# Substitutions in a minibinder against a Rieske protein

The target is a Rieske (2Fe-2S) protein from a Bdellovibrionales bacterium.

Target sequence: MPNFVKVAELDELNENAGLMVELEGEQVAIFLVDGKPLAVQDKCPHRGAPLSEGQRTGTVVRCPWHAAKFDLVTGKVLNPPARRDLHCYKAETRADGVYLSLERDATSNESSS

Starting binder: MTDEENFEMEEWTRGRVAEYRRRIGGFEAQYRAAMRNRGSARGREDAAKYRRILRRFRRVYARLVRRYRQLVRENAEIRRRQ

The predicted pose of the binder on its target:
């Protein structure tokens, strides 16, 4: 059963930029895509680059250091130098803020829709 | 990264620096307004809110500026070789 925790204020999100937050000591990147929050681990599995600072195009994020790409919906790695998928987290926007599930979804964000 | 990807990342990062500078300015104005009302519970709550937001955004801004400067240096080197 998912327990959601408020991790940010609504005015911290926008469609242009990822937002890094902490959840139980983990760094999580949240992206707003067509009004829907998609959350993945912030640390690129290649060298730990902050994915929240990377370029987002649609549902794809590009790592800011070495240009590895990931699908934010599924967490799937799309090209080298990264070789591992991202952990995904369930995210919600609510009237009073941005929430993440304490239950980690290692496979994708697609189950939350 | 390819040279083209590195040039694109510089342009993207420059835009992100500018965006964060603008957003920090807006949050600072909200913080100042909240501090003018710190005698009320709402003013104190808002001041604490914007203080937390500003700490997070300033940290990211500092990292973005450093990354941008790095990309500028890298791309200057790439252009010299071309």
């Amino acid at each position: 059963m998912p327990n959601f925790v408020k991790v940010a204020e609504l005015d911290e999100l926008n469609e242009n930029a990822g937002l890094m937050v902490e959840l139980e000591g983990e760094q999580v990147a949240i992206f707003l895509v067509d009004g829907k929050p998609l959350a993945v681990q912030d640390k690129c599995p290649h060298r730990g680059a902050p994915l929240s600072e990377g370029q987002r195009t649609g549902t794809v994020v590009r790592c800011p250091w070495h240009a590895a790409k990931f699908d934010l919906v599924t967490g799937k790695v799309l090209n080298p130098p990264a070789r591992r998928d991202l952990h995904c987290y369930k995210a919600e926007t609510r009237a009073d803020g941005v929430y993440l599930s304490l239950e980690r979804d290692a496979t994708s964000n697609e189950s939350s829709s | 990264m390819t040279d083209e990807e590195n040039f694109e990342m510089e342009e993207w990062t420059r835009g992100r620096v500018a965006e964060y500078r603008r957003r920090i300015g807006g949050f600072e104005a909200q913080y100042r307004a909240a501090m003018r009302n710190r005698g009320s519970a709402r003013g104190r709550e808002d001041a604490a809110k914007y203080r937390r937001i500003l700490r997070r955004f300033r940290r990211v801004y500092a990292r973005l500026v450093r990354r941008y400067r790095q990309l500028v240096r890298e791309n200057a080197e790439i252009r010299r070789r071309q």

All structures and effects on binding here are computer predictions, not measurements.

## Design 1: p.Lys49Tyr

With p.Lys49Tyr, the binder's predicted affinity for the target falls. Lys49, on binder helix 2, lies against target Glu9 and forms a salt bridge with target Asp11. Tyrosine touches both and hydrogen bonds to Asp11, but a neutral ring probably suits this acidic patch less well. The starting binder remains the running best.

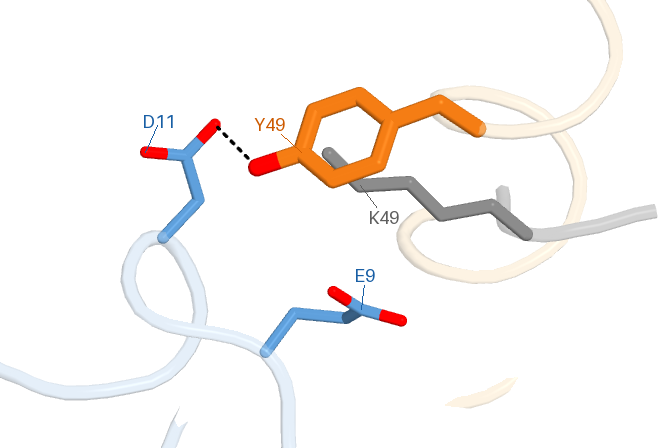
p.Lys49Tyr beside target Glu9 and Asp11, with the old side chain gray, the new one orange and target residues blue. Dashes in these pictures mark polar contacts in a single prediction; some don't hold up in repeat predictions, and the text doesn't count them.

## Design 2: p.Tyr50Phe

It would seem that p.Tyr50Phe leaves predicted affinity about where it was. Removing the hydroxyl costs a hydrogen bond to target Asp11, which phenylalanine only grazes. That bond appears dispensable, but nothing is gained, so Tyr50 stays.

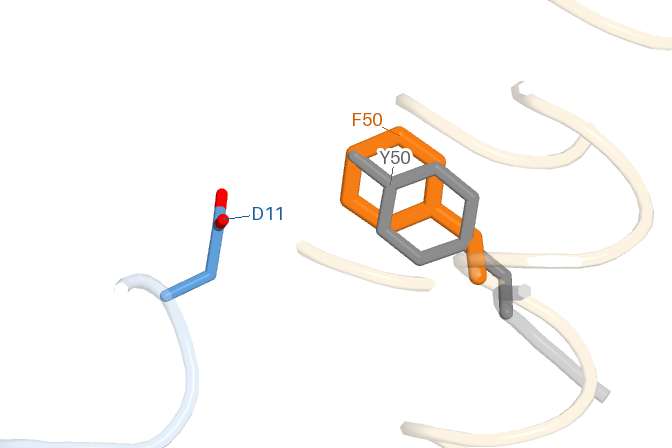
p.Tyr50Phe beside target Asp11.

## Design 3: p.Glu8Pro

Relative to the running best, p.Glu8Pro seems to leave predicted complex formation largely unaffected. Proline cannot keep the salt bridge from binder helix 1 to target Arg62, so that pairing probably contributes little. Glu8 is retained.

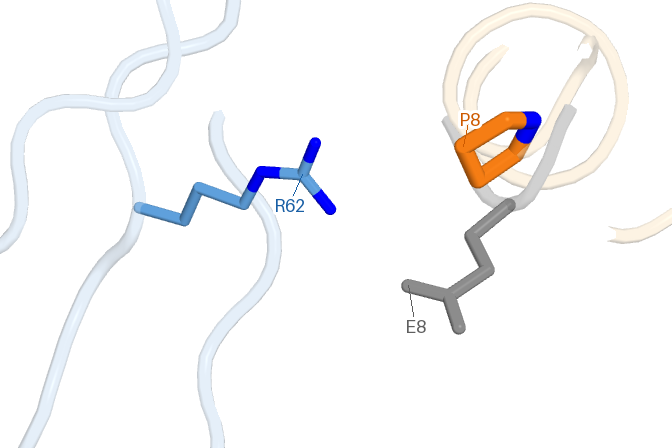
p.Glu8Pro beside target Arg62.

## Design 4: p.Ile53Val

Were the binder to take on p.Ile53Val, the expected result would be little change in binding. Isoleucine rests against target Glu9 and Glu12, while the shorter valine reaches only Glu12. The lost contact looks minor, and Ile53 stays.

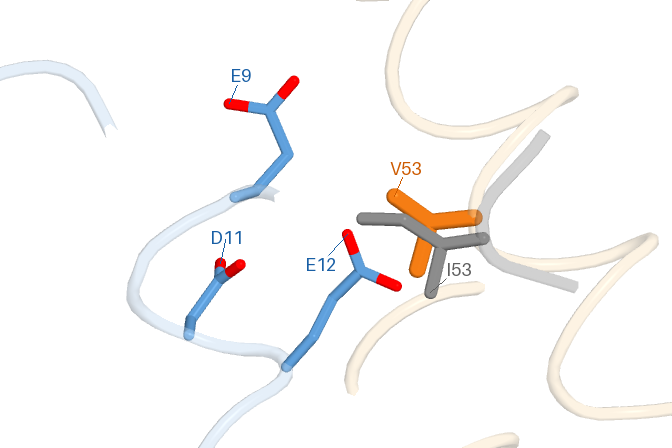
p.Ile53Val with target Glu9, Asp11 and Glu12.

## Design 5: p.Arg52Leu

The computed outcome of p.Arg52Leu is a complex about as stable as before. Leucine gives up the salt bridge to target Glu9 and finds no lasting replacement. Binder Lys49 may supply enough positive charge nearby. The running best is unchanged.

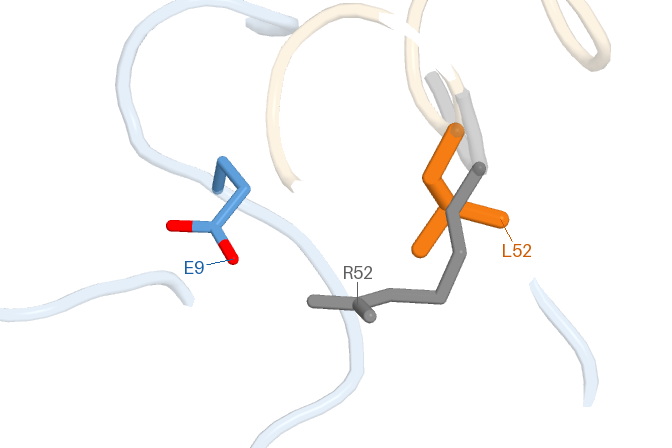
p.Arg52Leu beside target Glu9.

## Design 6: p.Arg16Glu

With p.Arg16Glu, predicted affinity drops. Both side chains lie against target Ala17, but elsewhere binder Glu19 loses its hydrogen bond to target Asn14, and binder Leu64 loses contact with target Glu53. Reversing the charge near an acidic surface may unsettle the fit. Arg16 stays.

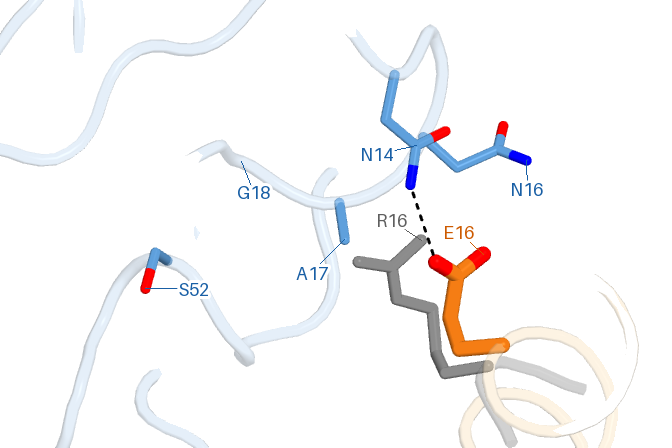
p.Arg16Glu with target Asn14, Asn16 and Ala17.

## Design 7: p.Trp12His

It would seem that p.Trp12His leaves predicted affinity much higher. Tryptophan, on helix 1, covers target Gly54 and Gln55, whereas histidine rests on Gln55. Binder Arg16 gains hydrogen bonds to the backbone of target Asn16 and Gly54, although binder Arg23 loses its bond to the target Asp11 backbone.

The smaller, polar ring plausibly lets the helix settle where Arg16 can reach those backbone groups. This design becomes the running best.

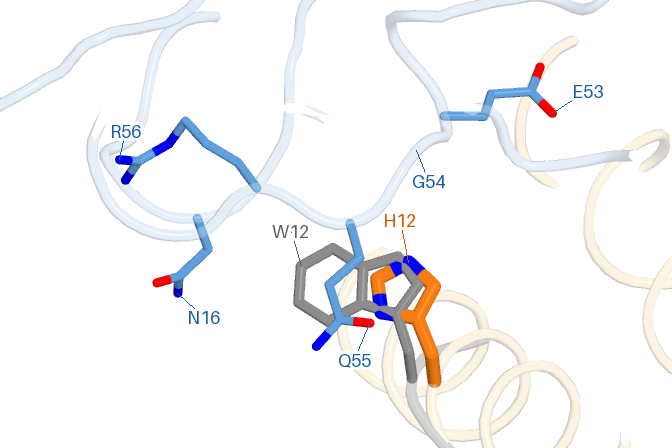
p.Trp12His with target Asn16, Glu53, Gly54 and Gln55.

## Design 8: p.Met9Phe/p.Tyr20Phe/p.Leu64Tyr

Relative to the running best, p.Met9Phe/p.Tyr20Phe/p.Leu64Tyr seems to strongly disfavor complex formation in the prediction. Beforehand, binder Met9 sits on target Pro64, binder Tyr20 skims target Ala17 and Gly18, and binder Leu64 rests on target Glu53. The variant cannot be placed reliably on the target, so there are no new contacts to explain the loss. None of these substitutions is adopted from this design.

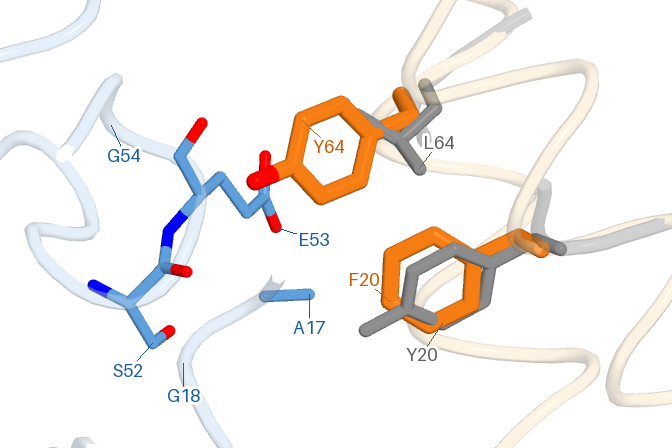
p.Leu64Tyr and p.Tyr20Phe, overlaid on the earlier design's pose, with target Ala17, Gly18 and Glu53.

## Design 9: p.Glu5Asp/p.Met9Phe/p.Tyr20Phe

Were the binder to take on p.Glu5Asp/p.Met9Phe/p.Tyr20Phe, the result would be a predicted improvement in binding. Binder Asp5 forms a salt bridge with target Arg62, where glutamate had no stable contact. Binder Phe9 extends beyond methionine's contact with target Pro64 to reach Arg62, Trp65, His66 and Ala67 as well; a broad aromatic face is a natural fit for proline and other rings. Binder Phe20 settles onto target Ala17.

The credit cannot be divided, and all three go into the new running best. Design 8 shares both phenylalanines, which casts suspicion on its Tyr64, though it also lacks Asp5.

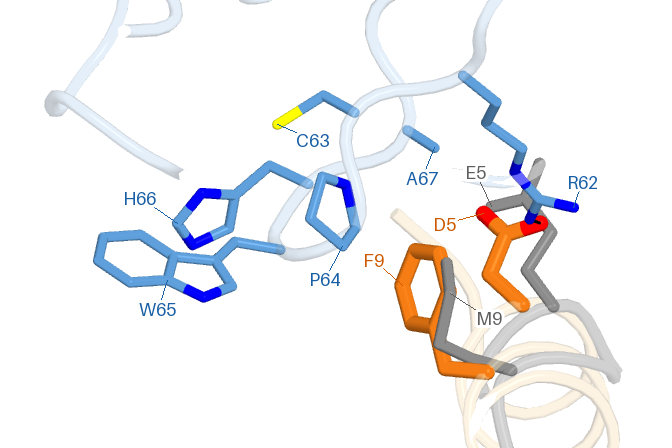
p.Met9Phe and p.Glu5Asp with target Arg62, Pro64, Trp65, His66 and Ala67.

## Design 10: p.Phe7Leu/p.Phe9Met/p.Phe20Tyr

The computed outcome of p.Phe7Leu/p.Phe9Met/p.Phe20Tyr is a greatly destabilized complex. Binder Met9 reaches only target Pro64 and Trp65, and binder Tyr20 returns to skimming target Ala17 and Gly18. Binder position 7 has no persistent target contact either way. This suggests that Phe9, Phe20 or both matter, although an indirect effect of Leu7 cannot be excluded. The running best stands.

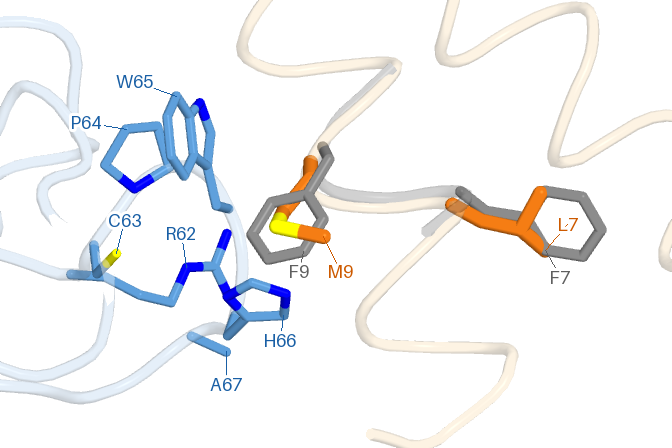
p.Phe9Met and p.Phe7Leu with the target stretch from Arg62 to Ala67.

## Design 11: p.Lys49Glu

With p.Lys49Glu, predicted affinity falls sharply. The salt bridge to target Asp11 gives way to a negative charge close to target Glu9 and Asp11, and binder Phe20 slips off target Ala17. Together with design 1, this suggests an order of preference: positive, then neutral, then negative. Lys49 stays.

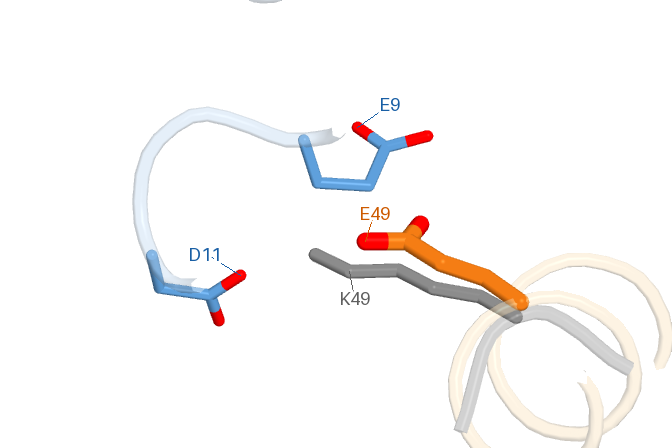
p.Lys49Glu beside target Glu9 and Asp11.

## Design 12: p.Arg63Val

It would seem that p.Arg63Val leaves predicted affinity far lower. Arginine ties helix 2 to target Glu53 through a salt bridge, whereas the short, uncharged valine makes no lasting contact. Binder Phe20 also leaves target Ala17. Unlike the bridges removed in designs 3 and 5, this one appears to be an anchor, and Arg63 is kept.

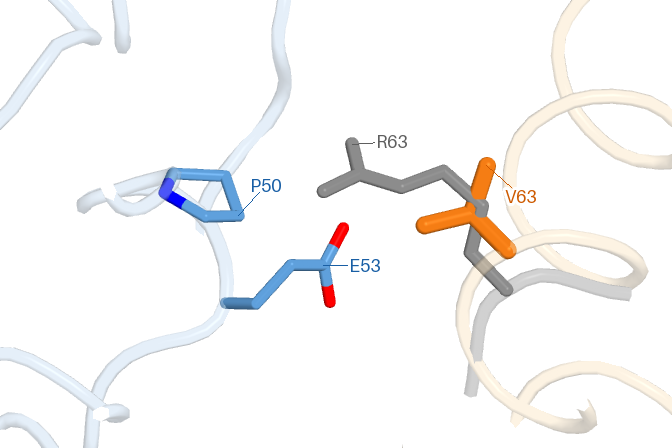
p.Arg63Val with target Pro50 and Glu53.

## Design 13: p.Arg23Gln/p.Arg52Leu/p.Leu64Glu

Relative to the running best, p.Arg23Gln/p.Arg52Leu/p.Leu64Glu is predicted to strongly disfavor complex formation. Binder Gln23 lacks arginine's hydrogen bond to the target Glu12 backbone, Leu52 drops the bridge to target Glu9, and Glu64 brings a like charge up to target Glu53. Binder Arg16 shifts from target Asn16 and Ala17 toward Ser52 and Glu53.

Since p.Arg52Leu alone is tolerated in design 5, the other substitutions are likelier causes, though the combined loss of positive charge may count too. None is kept.

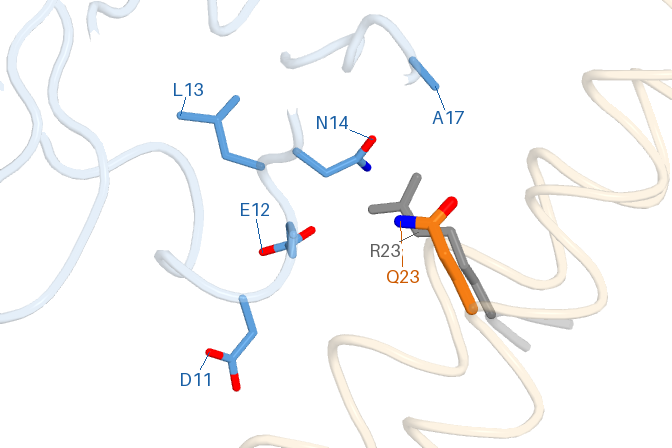
p.Arg23Gln with target Asp11, Glu12, Asn14 and Ala17.

## Design 14: p.Phe9His/p.Arg23Ile/p.Arg56Lys

Were the binder to take on p.Phe9His/p.Arg23Ile/p.Arg56Lys, the expected result would be a large loss of binding. Binder His9 hydrogen bonds to the target Trp65 backbone but no longer covers target Arg62 and Pro64. Binder Ile23 cannot bond to the target Glu12 backbone. Binder Lys56 keeps the salt bridge to Glu12 but lacks arginine's bonds to the backbone of target Val7 and Met20. Binder His12 and Arg67 also lose backbone bonds, to target Glu53 and Pro64 respectively.

No single cause is isolated, and the running best stands.

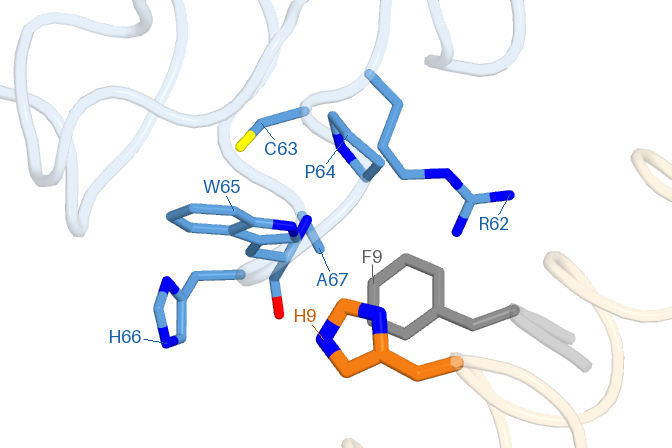
p.Phe9His with target Arg62, Pro64, Trp65, His66 and Ala67.

## Design 15: p.Glu19Leu

The computed outcome of p.Glu19Leu is a less stable complex. Leucine trades a hydrogen bond with target Asn14 for contact with target Asn16. Binder Arg23 picks up contacts with target Asp11 and Asn14, but these apparently do not compensate. A nonpolar side chain may be a poor match for this asparagine-bearing loop, and Glu19 stays.

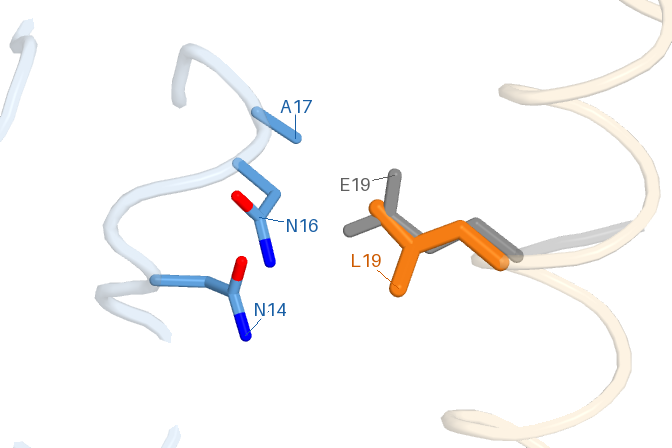
p.Glu19Leu with target Asn14, Asn16 and Ala17.

## Design 16: p.Phe57Leu

With p.Phe57Leu, the modelled affinity declines. Phenylalanine reaches from helix 2 to target Glu12 and Leu19, while leucine holds on to neither. Binder Tyr50 also loses its bond to target Asp11. Hydrophobic character seems insufficient without the ring's reach, so Phe57 stays.

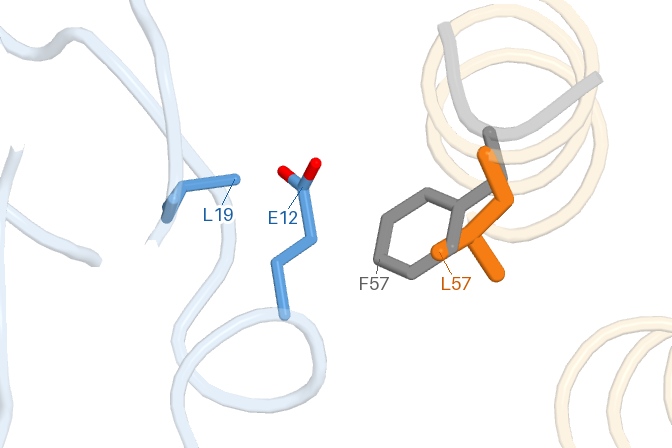
p.Phe57Leu with target Glu12 and Leu19.

## Design 17: p.Phe9Tyr/p.His12Ile/p.Glu19Gly

It would seem that p.Phe9Tyr/p.His12Ile/p.Glu19Gly leaves predicted affinity much lower. Binder Tyr9 keeps target Pro64, Trp65 and His66 but misses Arg62 and Ala67. Binder Ile12 loses histidine's contact with target Gln55 and its bond to the target Glu53 backbone. Binder Gly19 has no side chain to offer target Asn14, and glycine tends to weaken helices. Binder Arg16 and Phe20 both leave target Ala17.

Any of the substitutions could contribute, and none is carried forward.

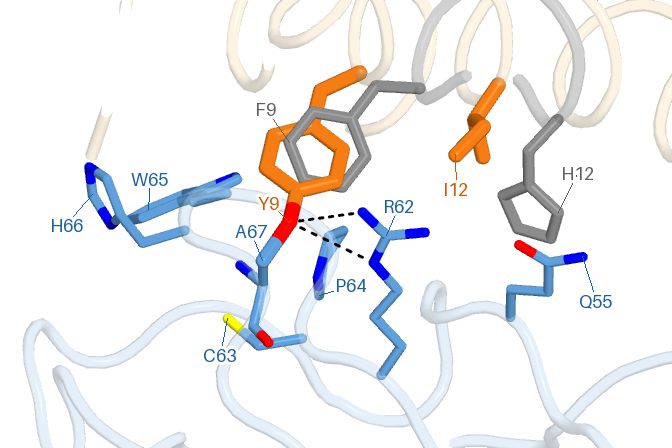
p.Phe9Tyr and p.His12Ile with target Gln55, Arg62, Pro64, Trp65 and His66.

## Design 18: p.Glu19Tyr

Relative to the running best, p.Glu19Tyr seems to disfavor predicted complex formation. Tyrosine keeps a hydrogen bond to target Asn14 and adds contact with target Asn16 and Ala17. However, binder Phe20 loses Ala17, and binder Arg23 switches its backbone bond from target Glu12 to Asp11.

The Asn14 bond alone therefore seems insufficient. Both leucine and tyrosine rearrange Arg23, so glutamate may help position that neighbor one helical turn away. Glu19 stays.

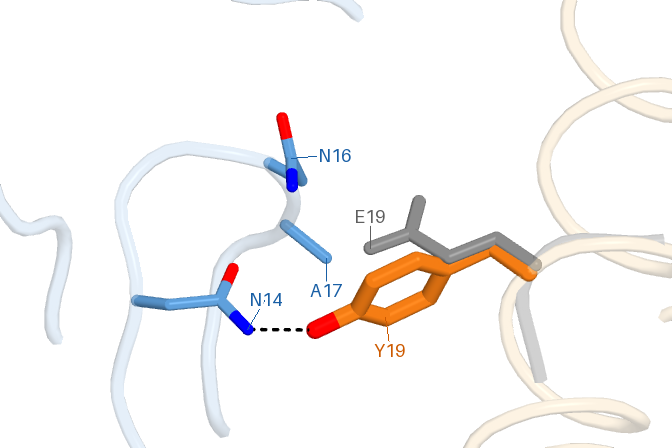
p.Glu19Tyr with target Asn14, Asn16 and Ala17.

## Design 19: p.Phe9Leu/p.Arg56Ser/p.Arg63Glu

Were the binder to take on p.Phe9Leu/p.Arg56Ser/p.Arg63Glu, the predicted result would be a severe loss of binding. The binder docks differently. Its Leu9 has no stable contact, Ser56 bonds to target Gln27 instead of Val7, Glu12 and Met20, and Glu63 lies on target Trp65 instead of pairing with Glu53. Design 12 suggests that losing Arg63 could do much of this damage, but the shares are unknown. None is kept.

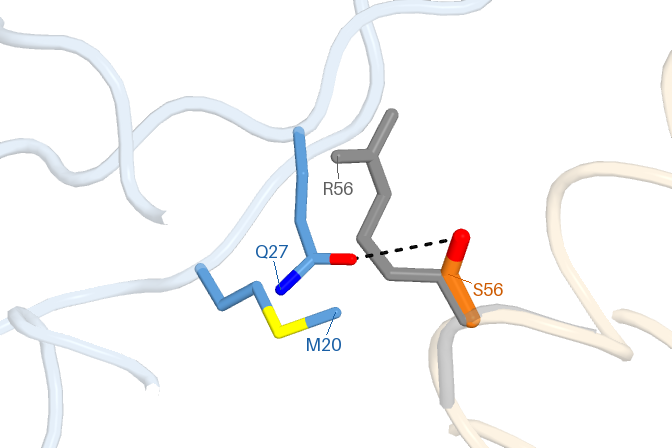
p.Arg56Ser with target Met20 and Gln27, the old binder overlaid on the new pose.

## What this target wants from a binder

The overall best is design 9, carrying p.Glu5Asp/p.Met9Phe/p.Trp12His/p.Tyr20Phe. It is predicted to bind far better than the starting binder, with a confidently modelled interface.

Final binder: MTDEDNFEFEEHTRGRVAEFRRRIGGFEAQYRAAMRNRGSARGREDAAKYRRILRRFRRVYARLVRRYRQLVRENAEIRRRQ

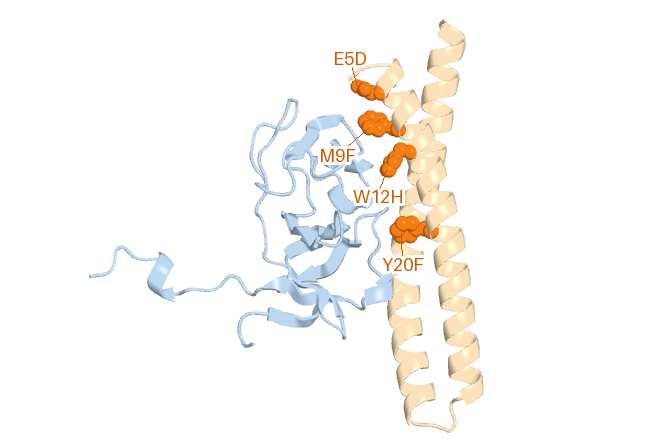
The whole final complex, with the target pale blue, the binder pale orange and side chains that differ from the start as orange spheres.

On binder helix 2, the predictions favor Lys49 facing target Glu9 and Asp11, Arg63 paired with target Glu53, and the long aromatic reach of Phe57 toward target Leu19. On helix 1, they favor the compact, polar His12 by target Gln55, Arg16 over glutamate by target Ala17, and Glu19 by target Asn14.

Support for other binder positions comes only from combined substitutions. These point to Phe9 across the target's Arg62 to Ala67 stretch, Phe20 on target Ala17, Asp5 by target Arg62, and Arg23 and Arg56 bonding to target backbone. Binder positions 8, 50, 52 and 53 tolerate the single substitutions tried, so a visible contact is not always an important one.

The predictions argue against acidic side chains facing the target's carboxylates, against removing the positive charge at binder positions 49 and 63, and against bulk at position 12 or 19 that may disturb neighboring contacts.